User: What chemical problem does a binder face on the GOLD domain-containing protein from Caldisphaera sp.?

Model: The site is mostly beta strand, with aromatic side chains lying beside glycines and a few lysines. A binder has to cover this uneven, oily surface while satisfying any backbone groups it shuts away from water. The structures and binding outcomes discussed here are computational estimates, and none has been measured.

User: The target sequence is: MGGIYYYFSNQFHKVTLFSSKVIVNWPLNYGDVLLINFTIPNSSKYAYVTGSYISSNNVICNILNQNQYELLIKNFTEFVKSKDYVWSSGNSKGFGLFVKLPPGKYYIIFYNNNTNTQDELSVLNDITLYYK

The starting design, a 74-residue minibinder, is: EIFDFSFPYDEEGKKARDLLYQIFKLLVADDLSDEGYKKIKEKAQELLKILGDNESDKKALEDLLEAFGIKIEQ

The predicted pose of the binder on its target:
């Protein structure tokens, strides 16, 4: 037997989650919230969410797990009051994300908490999931 | 288990983000040479200066590097 050669690519998988400009309203209902979902496989050892954005007015970016997402869709007002999230940017006109996450299903949301205010949110670096 | 780098939008935050992304790109490359290790350590030291007394972010940087088998000394 001459030999068995294994070539391994030990690169991170890369998934672009969000790369567009969008308008974020004060959400009078759930449908006005920008929502992105993704899953990190249970076999993954490392996972990072990266990227950056700017906004014309203050917005909040949250990462939610499944249970937190279910509260969001059931009762948005109670969700906001709960302060229950995996991660939050806080209220700002822009943010740079670099968040390490364990395996699971997650949701990224953008919303604003200002009455009668719209925000133009623009990605500076694509919101991207890296995992392996 | 969960950690983050939280760099608000401003010029100092941009500099920190750029350094972190450069470090991360080096860390995830297939071939990490002696020169690559040197660049990572140099950029990490520069990032530590920007982080100043933000011990939470310094810990997050140390944890990131430790996940790839790299220790830095201040």
């Amino acid at each position: 037997m001459g030999g068995i050669y294994y070539y391994f690519s030990n690169q991170f998988h890369k998934v672009t989650l969000f790369s567009s400009k969008v308008i974020v309203n004060w959400p009078l209902n759930y449908g006005d919230v920008l929502l992105i979902n993704f899953t990190i496989p249970n076999s993954s050892k490392y996972a990072y969410v990266t990227g950056s954005y700017i906004s014309s007015n203050n917005v909040i970016c949250n990462i939610l797990n499944q249970n937190q997402y279910e509260l969001l869709i059931k009762n948005f007002t109670e969700f906001v009051k709960s302060k229950d999230y995996v991660w939050s940017s806080g209220n700002s006109k822009g943010f740079g994300l670099f968040v390490k996450l364990p395996p699971g299903k997650y949701y990224i949301i953008f919303y604003n908490n200002n009455t009668n205010t719209q925000d133009e949110l623009s990605v500076l670096n694509d919101i991207t999931l890296y995992y392996k | 288990e969960i950690f983050d780098f939280s760099f608000p939008y401003d010029e100092e935050g941009k500099k920190a983000r750029d350094l972190l992304y450069q470090i991360f790109k080096l860390l995830v490359a297939d071939d990490l040479s002696d020169e690559g290790y040197k660049k990572i350590k140099e950029k990490a030291q520069e990032l530590l200066k920007i982080l100043g007394d933000n011990e939470s972010d310094k810990k997050a940087l140390e944890d990131l590097l430790e996940a790839f088998g790299i220790k830095i000394e201040q």

What does A29->E do to the binder?

Model: By the model, it is about as likely to bind as the start. The binder's A29 sits in a loop and makes no lasting contact with the target, which may explain the indifference. The variant's placement is uncertain, and the replacement is not kept.

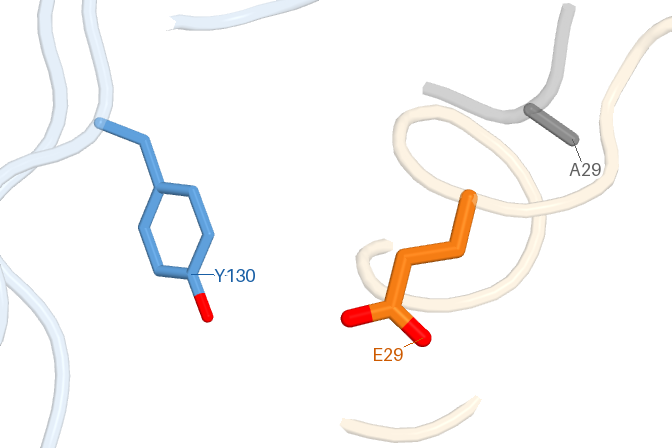
A29->E near the target's Y130, with the old side chain in gray, the new one in orange and target residues in blue. Only one of the repeated predictions is pictured each time, with dashes for its possible hydrogen bonds; some don't hold up in repeat predictions, and the text doesn't count them.

User: What about F7->D + F68->D?

Model: The predicted likelihood of binding hardly moves. The binder's loop residue F7 only grazes the target's F95, and D7 holds no contact. In helix 3, F68 rests on the target's F12, whereas D68 forms a salt bridge with its K132. The binder shifts, gaining a salt bridge from its D63 to the target's K100 but losing its F3 backbone hydrogen bond to that lysine. Gains and losses may cancel, and the start stays.

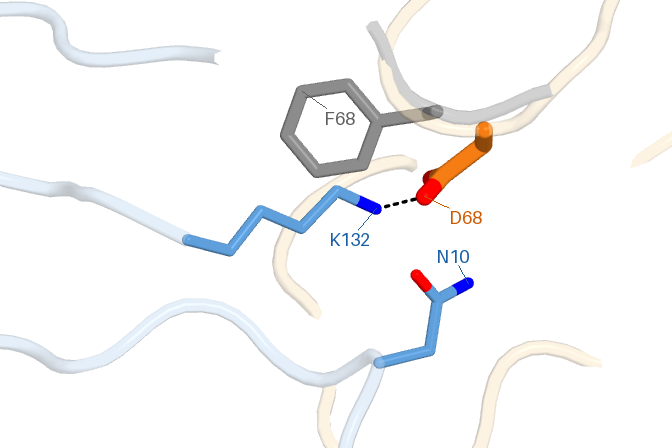
F68->D with the target's N10 and K132, the old binder overlaid on the new pose.

User: And F7->V alone?

Model: It leaves the binder about as likely to bind, by the model, and is not adopted. No reliable pose emerges, but the ring's marginal contact with the target's F95 suggests there is little to lose.

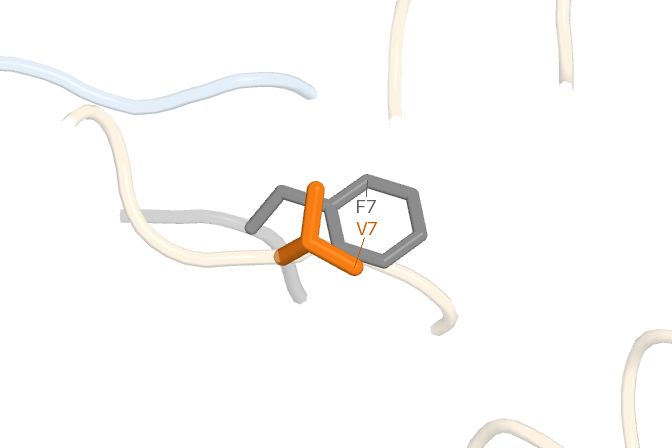
F7->V overlaid on the earlier design's pose, with no target residue close enough to draw.

User: How does Y21->S + F24->L fare?

Model: The model rates it less likely to bind than the start. Both positions are in helix 1, where Y21 hydrogen-bonds to the backbone of the target's G51 and L97, and F24 lies against its Y48, F98 and Y130. Serine has less reach and leucine lacks a flat ring, so either could be responsible. The variant has no dependable pose.

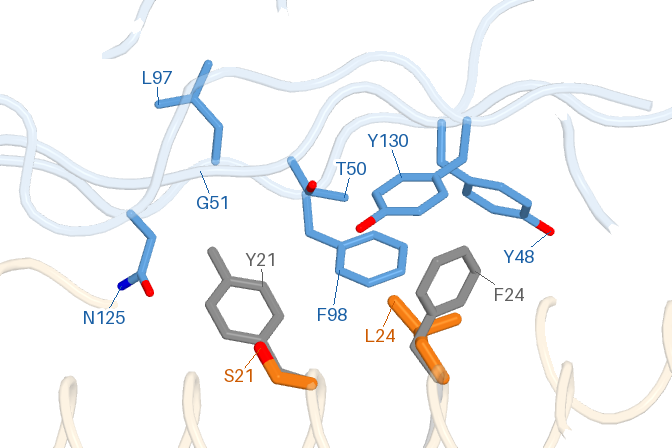
Y21->S + F24->L overlaid on the earlier pose, among target residues including Y48, G51, L97, F98 and Y130.

User: What happens with V28->I?

Model: The modelled chance of binding is essentially unchanged, so the start remains. V28, in helix 1, touches the target's F12. Isoleucine has similar branched, nonpolar chemistry, though where it settles is unclear.

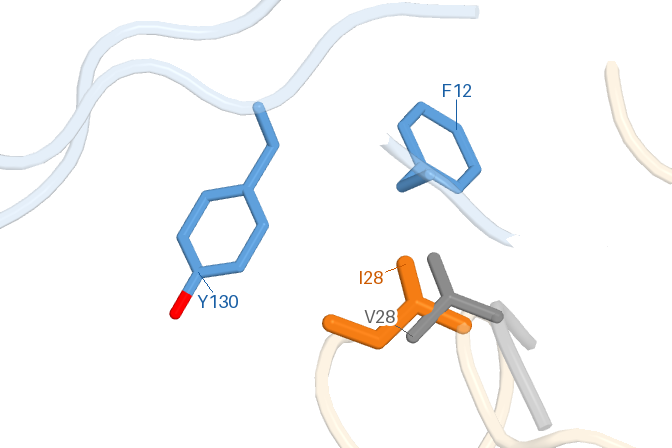
V28->I beside the target's F12 and Y130.

User: And L64->T?

Model: This variant is less likely to bind, by the model. From helix 3, L64 presses on the target's Y48 and F98. Threonine is shorter and partly polar, so it probably covers those rings poorly, although no trustworthy pose confirms this.

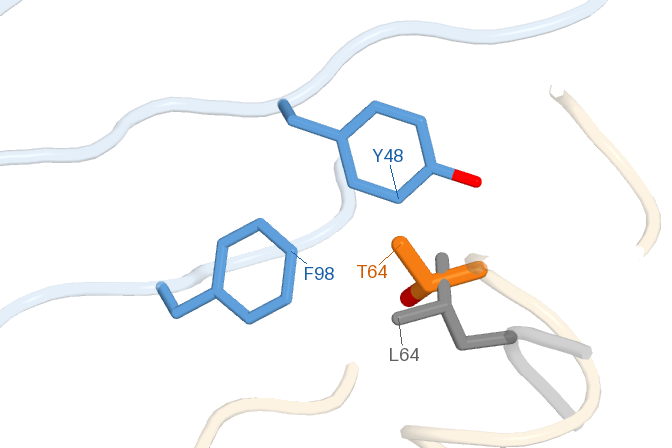
L64->T beside the target's Y48 and F98.

User: What does P8->G + L64->K give?

Model: Binding is again less likely in the model, and the placement is uncertain. The binder's P8 has no regular target contact, but glycine could loosen its loop. Lysine brings a charge to where leucine meets the target's Y48 and F98. A need for a nonpolar residue would fit both replacements at 64, though this pair does not isolate it.

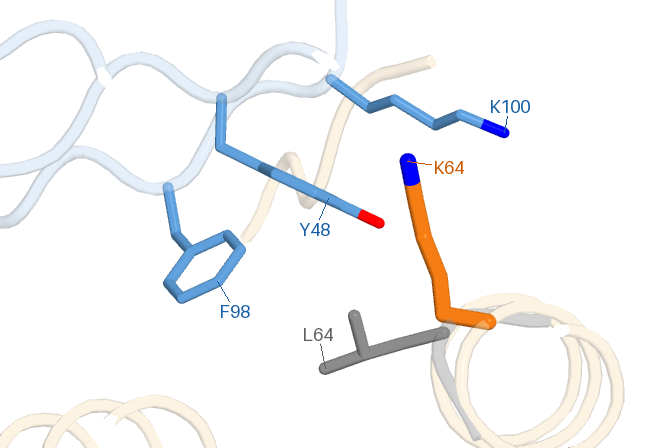
L64->K overlaid on the earlier pose, near the target's Y48, F98 and K100.

User: What about F24->L by itself?

Model: By the model, it is less likely to bind than the start. The pose is unresolved, but since leucine is also hydrophobic, the target's Y48, F98 and Y130 seem to need the size or shape of a ring. This replacement could account for the earlier result with Y21->S, leaving the serine's effect unknown.

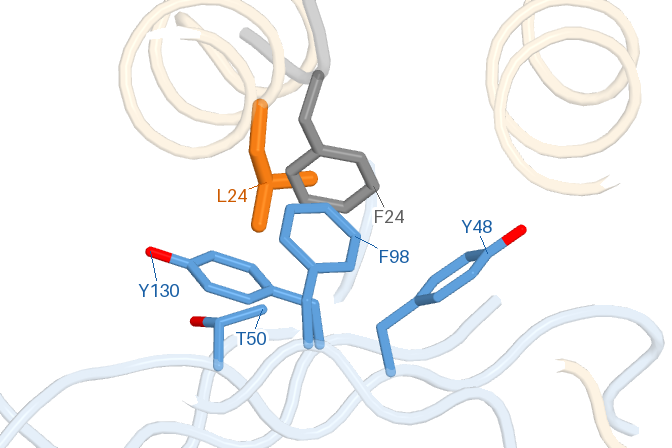
F24->L among the target's Y48, T50, F98 and Y130.

User: And F3->E + F24->A?

Model: The pair makes predicted binding less likely, with no clear pose. The binder's loop residue F3 lies against the target's Y48 and K100 and shares a backbone hydrogen bond with K100. Glutamate could keep that bond but lacks the ring, while alanine removes most of the side chain at 24. Either loss may contribute.

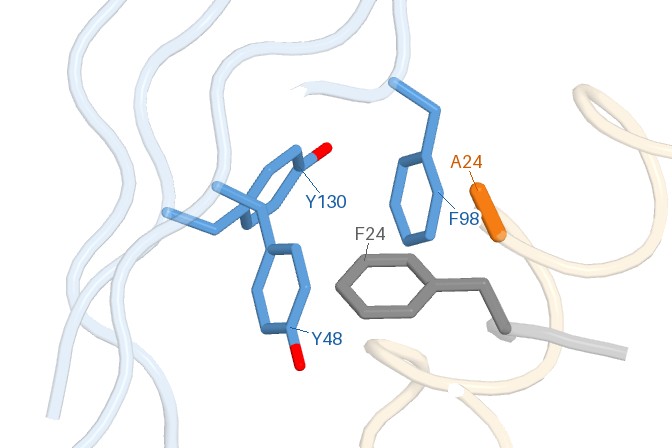
F24->A with the target's Y48, F98 and Y130.

User: How does Y21->W compare?

Model: The model finds it about equally likely to bind, and the start is retained. In place of tyrosine's hydrogen bonds to the target's G51 and L97, tryptophan lies over its G51 and G96. The binder moves, and its F24 and V28 lose touch with the target's Y48 and F12, respectively. The new packing may just offset these losses.

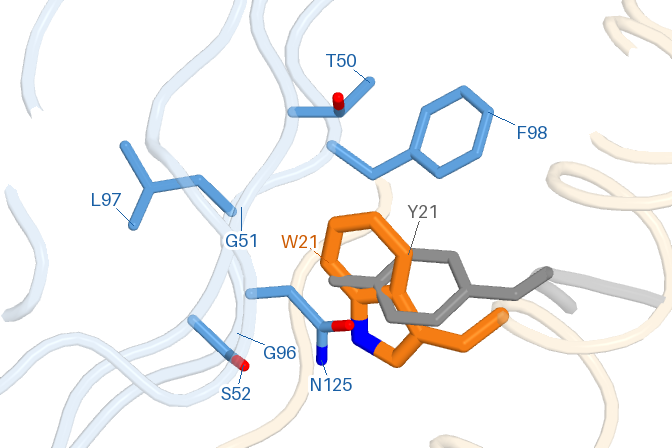
Y21->W near target residues including G51, G96 and L97.

User: What about F5->W?

Model: This variant is more likely to bind, by the model, and becomes the best design so far. The binder's loop residue F5 packs against the target's F98 and pairs with it backbone to backbone. W5 keeps the packing, but its hydrogen bond to the F98 backbone now comes from the side chain. Indole offers both a broad ring and an NH donor, which plausibly suits a strand edge. Elsewhere, the backbone of the binder's A67 gains a hydrogen bond to the target's K132, while its F3, Y9 and F24 lose some packing.

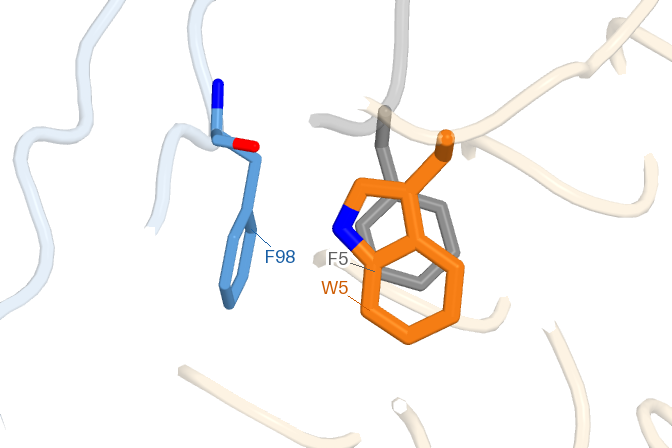
F5->W beside the target's F98.

User: With W5 in place, what does F24->E + D30->Y do?

Model: It is far less likely to bind than the best design so far, according to the model. The binder's F24 now sits against the target's T50, F98 and Y130, while its loop residue D30 only brushes the target's Q11. Without a credible pose, I can only infer that a carboxylate is unwelcome among those rings. The tyrosine may also contribute.

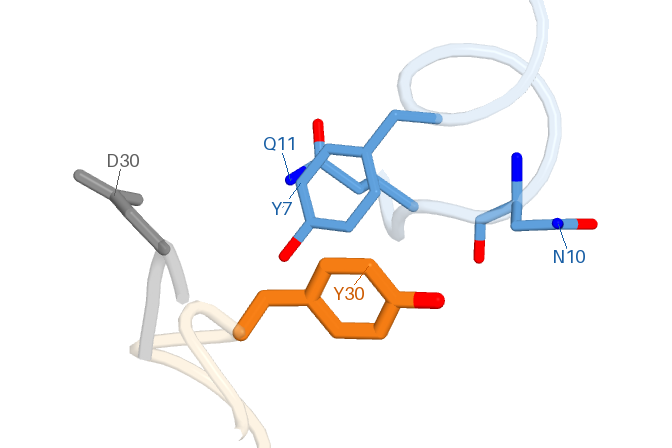
D30->Y overlaid on the earlier pose, near the target's Y7, N10 and Q11.

User: And V28->I + D31->M?

Model: The model sees no real change in the likelihood of binding, so neither is kept. I28 rests on the target's Y130 just as V28 does in this design. In the following loop, M31 reaches the target's Y7 where D31 has no steady partner, but the extra contact brings no evident benefit.

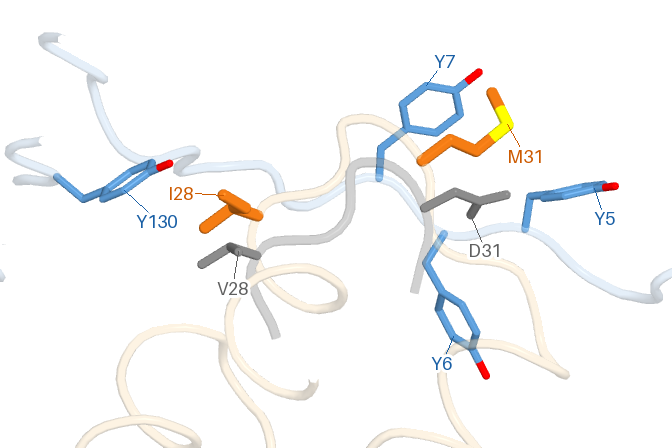
V28->I + D31->M with the target's Y5, Y6, Y7 and Y130.

User: What happens with R17->F + V28->L?

Model: By the model, this variant is far more likely to bind, and it takes over as the best design so far. In helix 1, R17 scarcely reaches the target's G96, whereas F17 spreads across its G51, S52, G96 and L97. Glycines have no side chain, so they probably leave room for a ring to lie close to the sheet. L28 keeps the contact with the target's Y130, adds its F12 and makes a backbone hydrogen bond to its N10.

The binder also shifts. Its W5 and F7 pair backbone to backbone with the target's F98 and G96, much like an added strand, while its Y21 lets go of the target's L97 and F98. Neither replacement appears alone, so they share the credit.

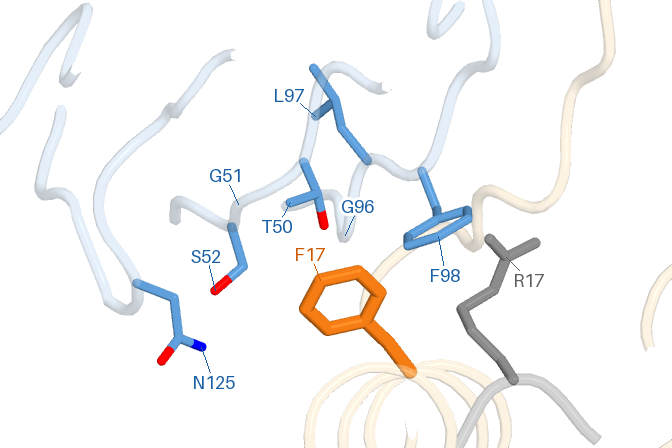
R17->F near target residues including G51, S52, G96 and L97.

User: Building on W5, F17 and L28, what about F7->V + K25->I?

Model: Binding becomes much less likely in the model. V7 preserves the backbone bond to the target's G96. In helix 1, K25 hydrogen-bonds to the target's Y130, despite lying near the like charge of its K14, and I25 only skims Y130. The binder's F17 also slips off the target's S52. Since F7->V is neutral in the starting design, suspicion falls on the lysine's removal, but F7 may matter more in the shifted pose.

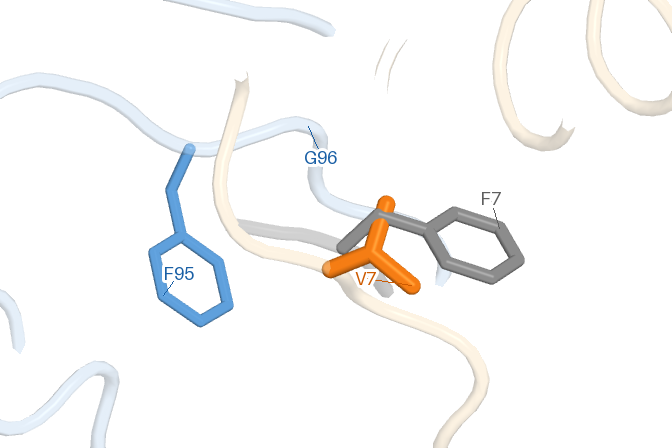
F7->V beside the target's F95 and G96.

User: And D4->F?

Model: That variant is far less likely to bind, by the model. The binder's loop residue D4 touches the target's W87, and F4 extends this to its V86 and V99. Farther along, however, the binder's Y9 loses its backbone bond to the target's G94 and its packing on S52 and F95, picking up I54 instead. The added bulk may pull the segment out of alignment.

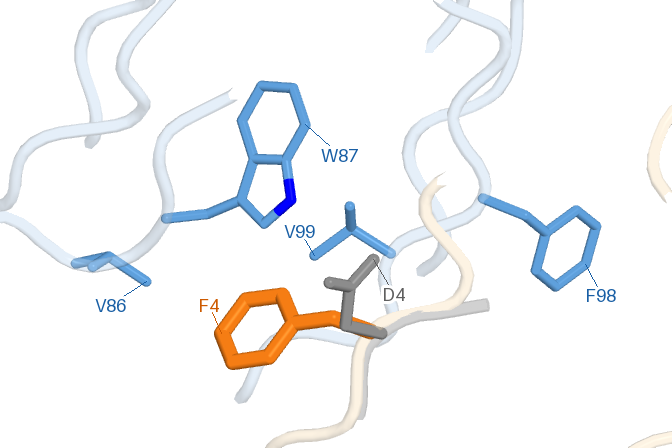
D4->F among the target's V86, W87, F98 and V99.

User: How does A67->V fare?

Model: The model makes it less likely to bind than the best design so far. In helix 3, A67 fits against the target's Y46 and Y48, and its backbone hydrogen-bonds to the target's K132. Valine retains only Y46, suggesting that a larger side chain keeps the helix from seating closely.

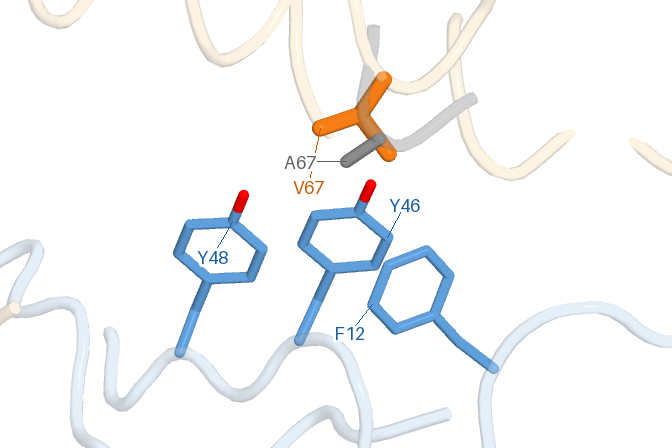
A67->V with the target's F12, Y46 and Y48.

User: What does D18->N + A29->E do?

Model: It is less likely to bind, by the model. Neither the binder's position 18, in helix 1, nor its loop position 29 holds a target contact before or after. Its F17 does lose touch with the target's L97, but the contacts offer no clear explanation.

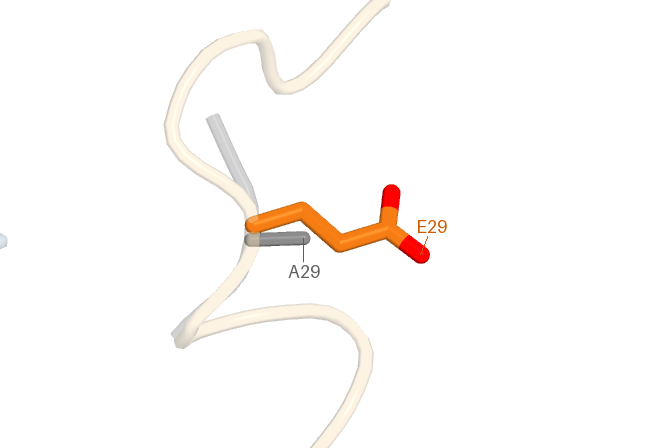
A29->E, with no target residue close enough to draw.

User: And A67->L?

Model: By the model, binding is far less likely. Leucine touches the target's Y46 and reaches its F12, but forfeits Y48 and the backbone bond to K132. As with valine, crowding is the probable cause.

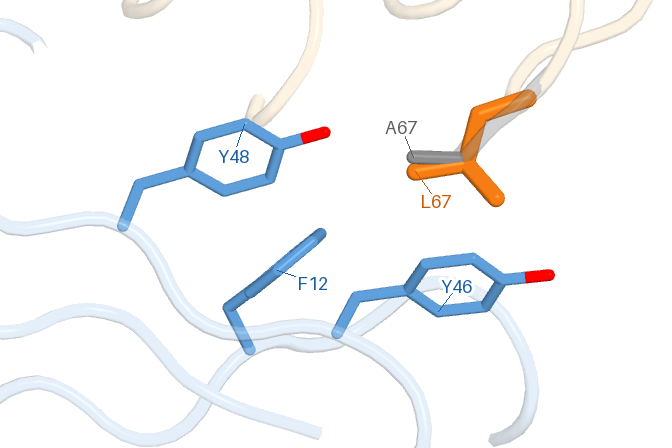
A67->L with the target's F12, Y46 and Y48.

User: Which design is best overall?

Model: The one carrying F5->W + R17->F + V28->L. By the model, it is far more likely to bind than the start, and its interface is confidently predicted.

Its sequence is: EIFDWSFPYDEEGKKAFDLLYQIFKLLLADDLSDEGYKKIKEKAQELLKILGDNESDKKALEDLLEAFGIKIEQ

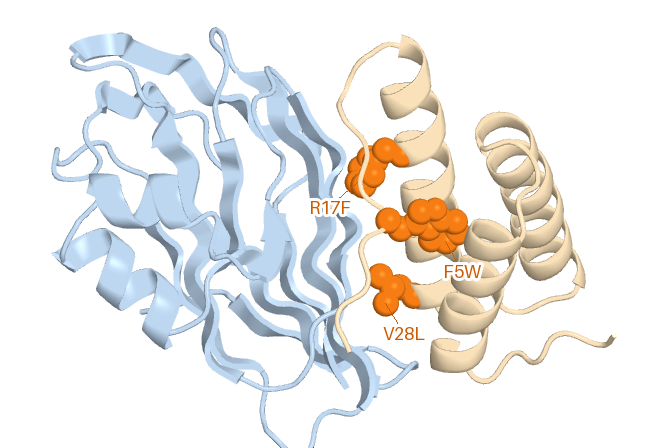
The whole final complex, with the target in pale blue, the binder in pale orange and the side chains that differ from the start as orange spheres.

User: What does this target want from a binder?

Model: The predictions favor an extended segment whose backbone, at binder positions 3, 5, 7 and 9, pairs with the target's K100, F98, G96 and G94. Tryptophan at 5 suits the target's F98. From helix 1, they favor phenylalanine at 24 against the target's Y48, T50, F98 and Y130. They also favor, as a pair, phenylalanine at 17 over the target's G51 and G96 and leucine at 28 against its F12 and Y130. Helix 3 does best with leucine at 64 on the target's Y48 and F98, and a small alanine at 67 beside its Y46 and Y48.

The changes to avoid, on these predictions, are shrinking or charging 24, making 64 polar, enlarging 67 and putting a bulky ring at 4. Lysine at 25 is worth keeping, though that evidence is less direct. Extra hydrophobic contact appears useful only when it leaves the backbone pairing and the close fit of the helices intact.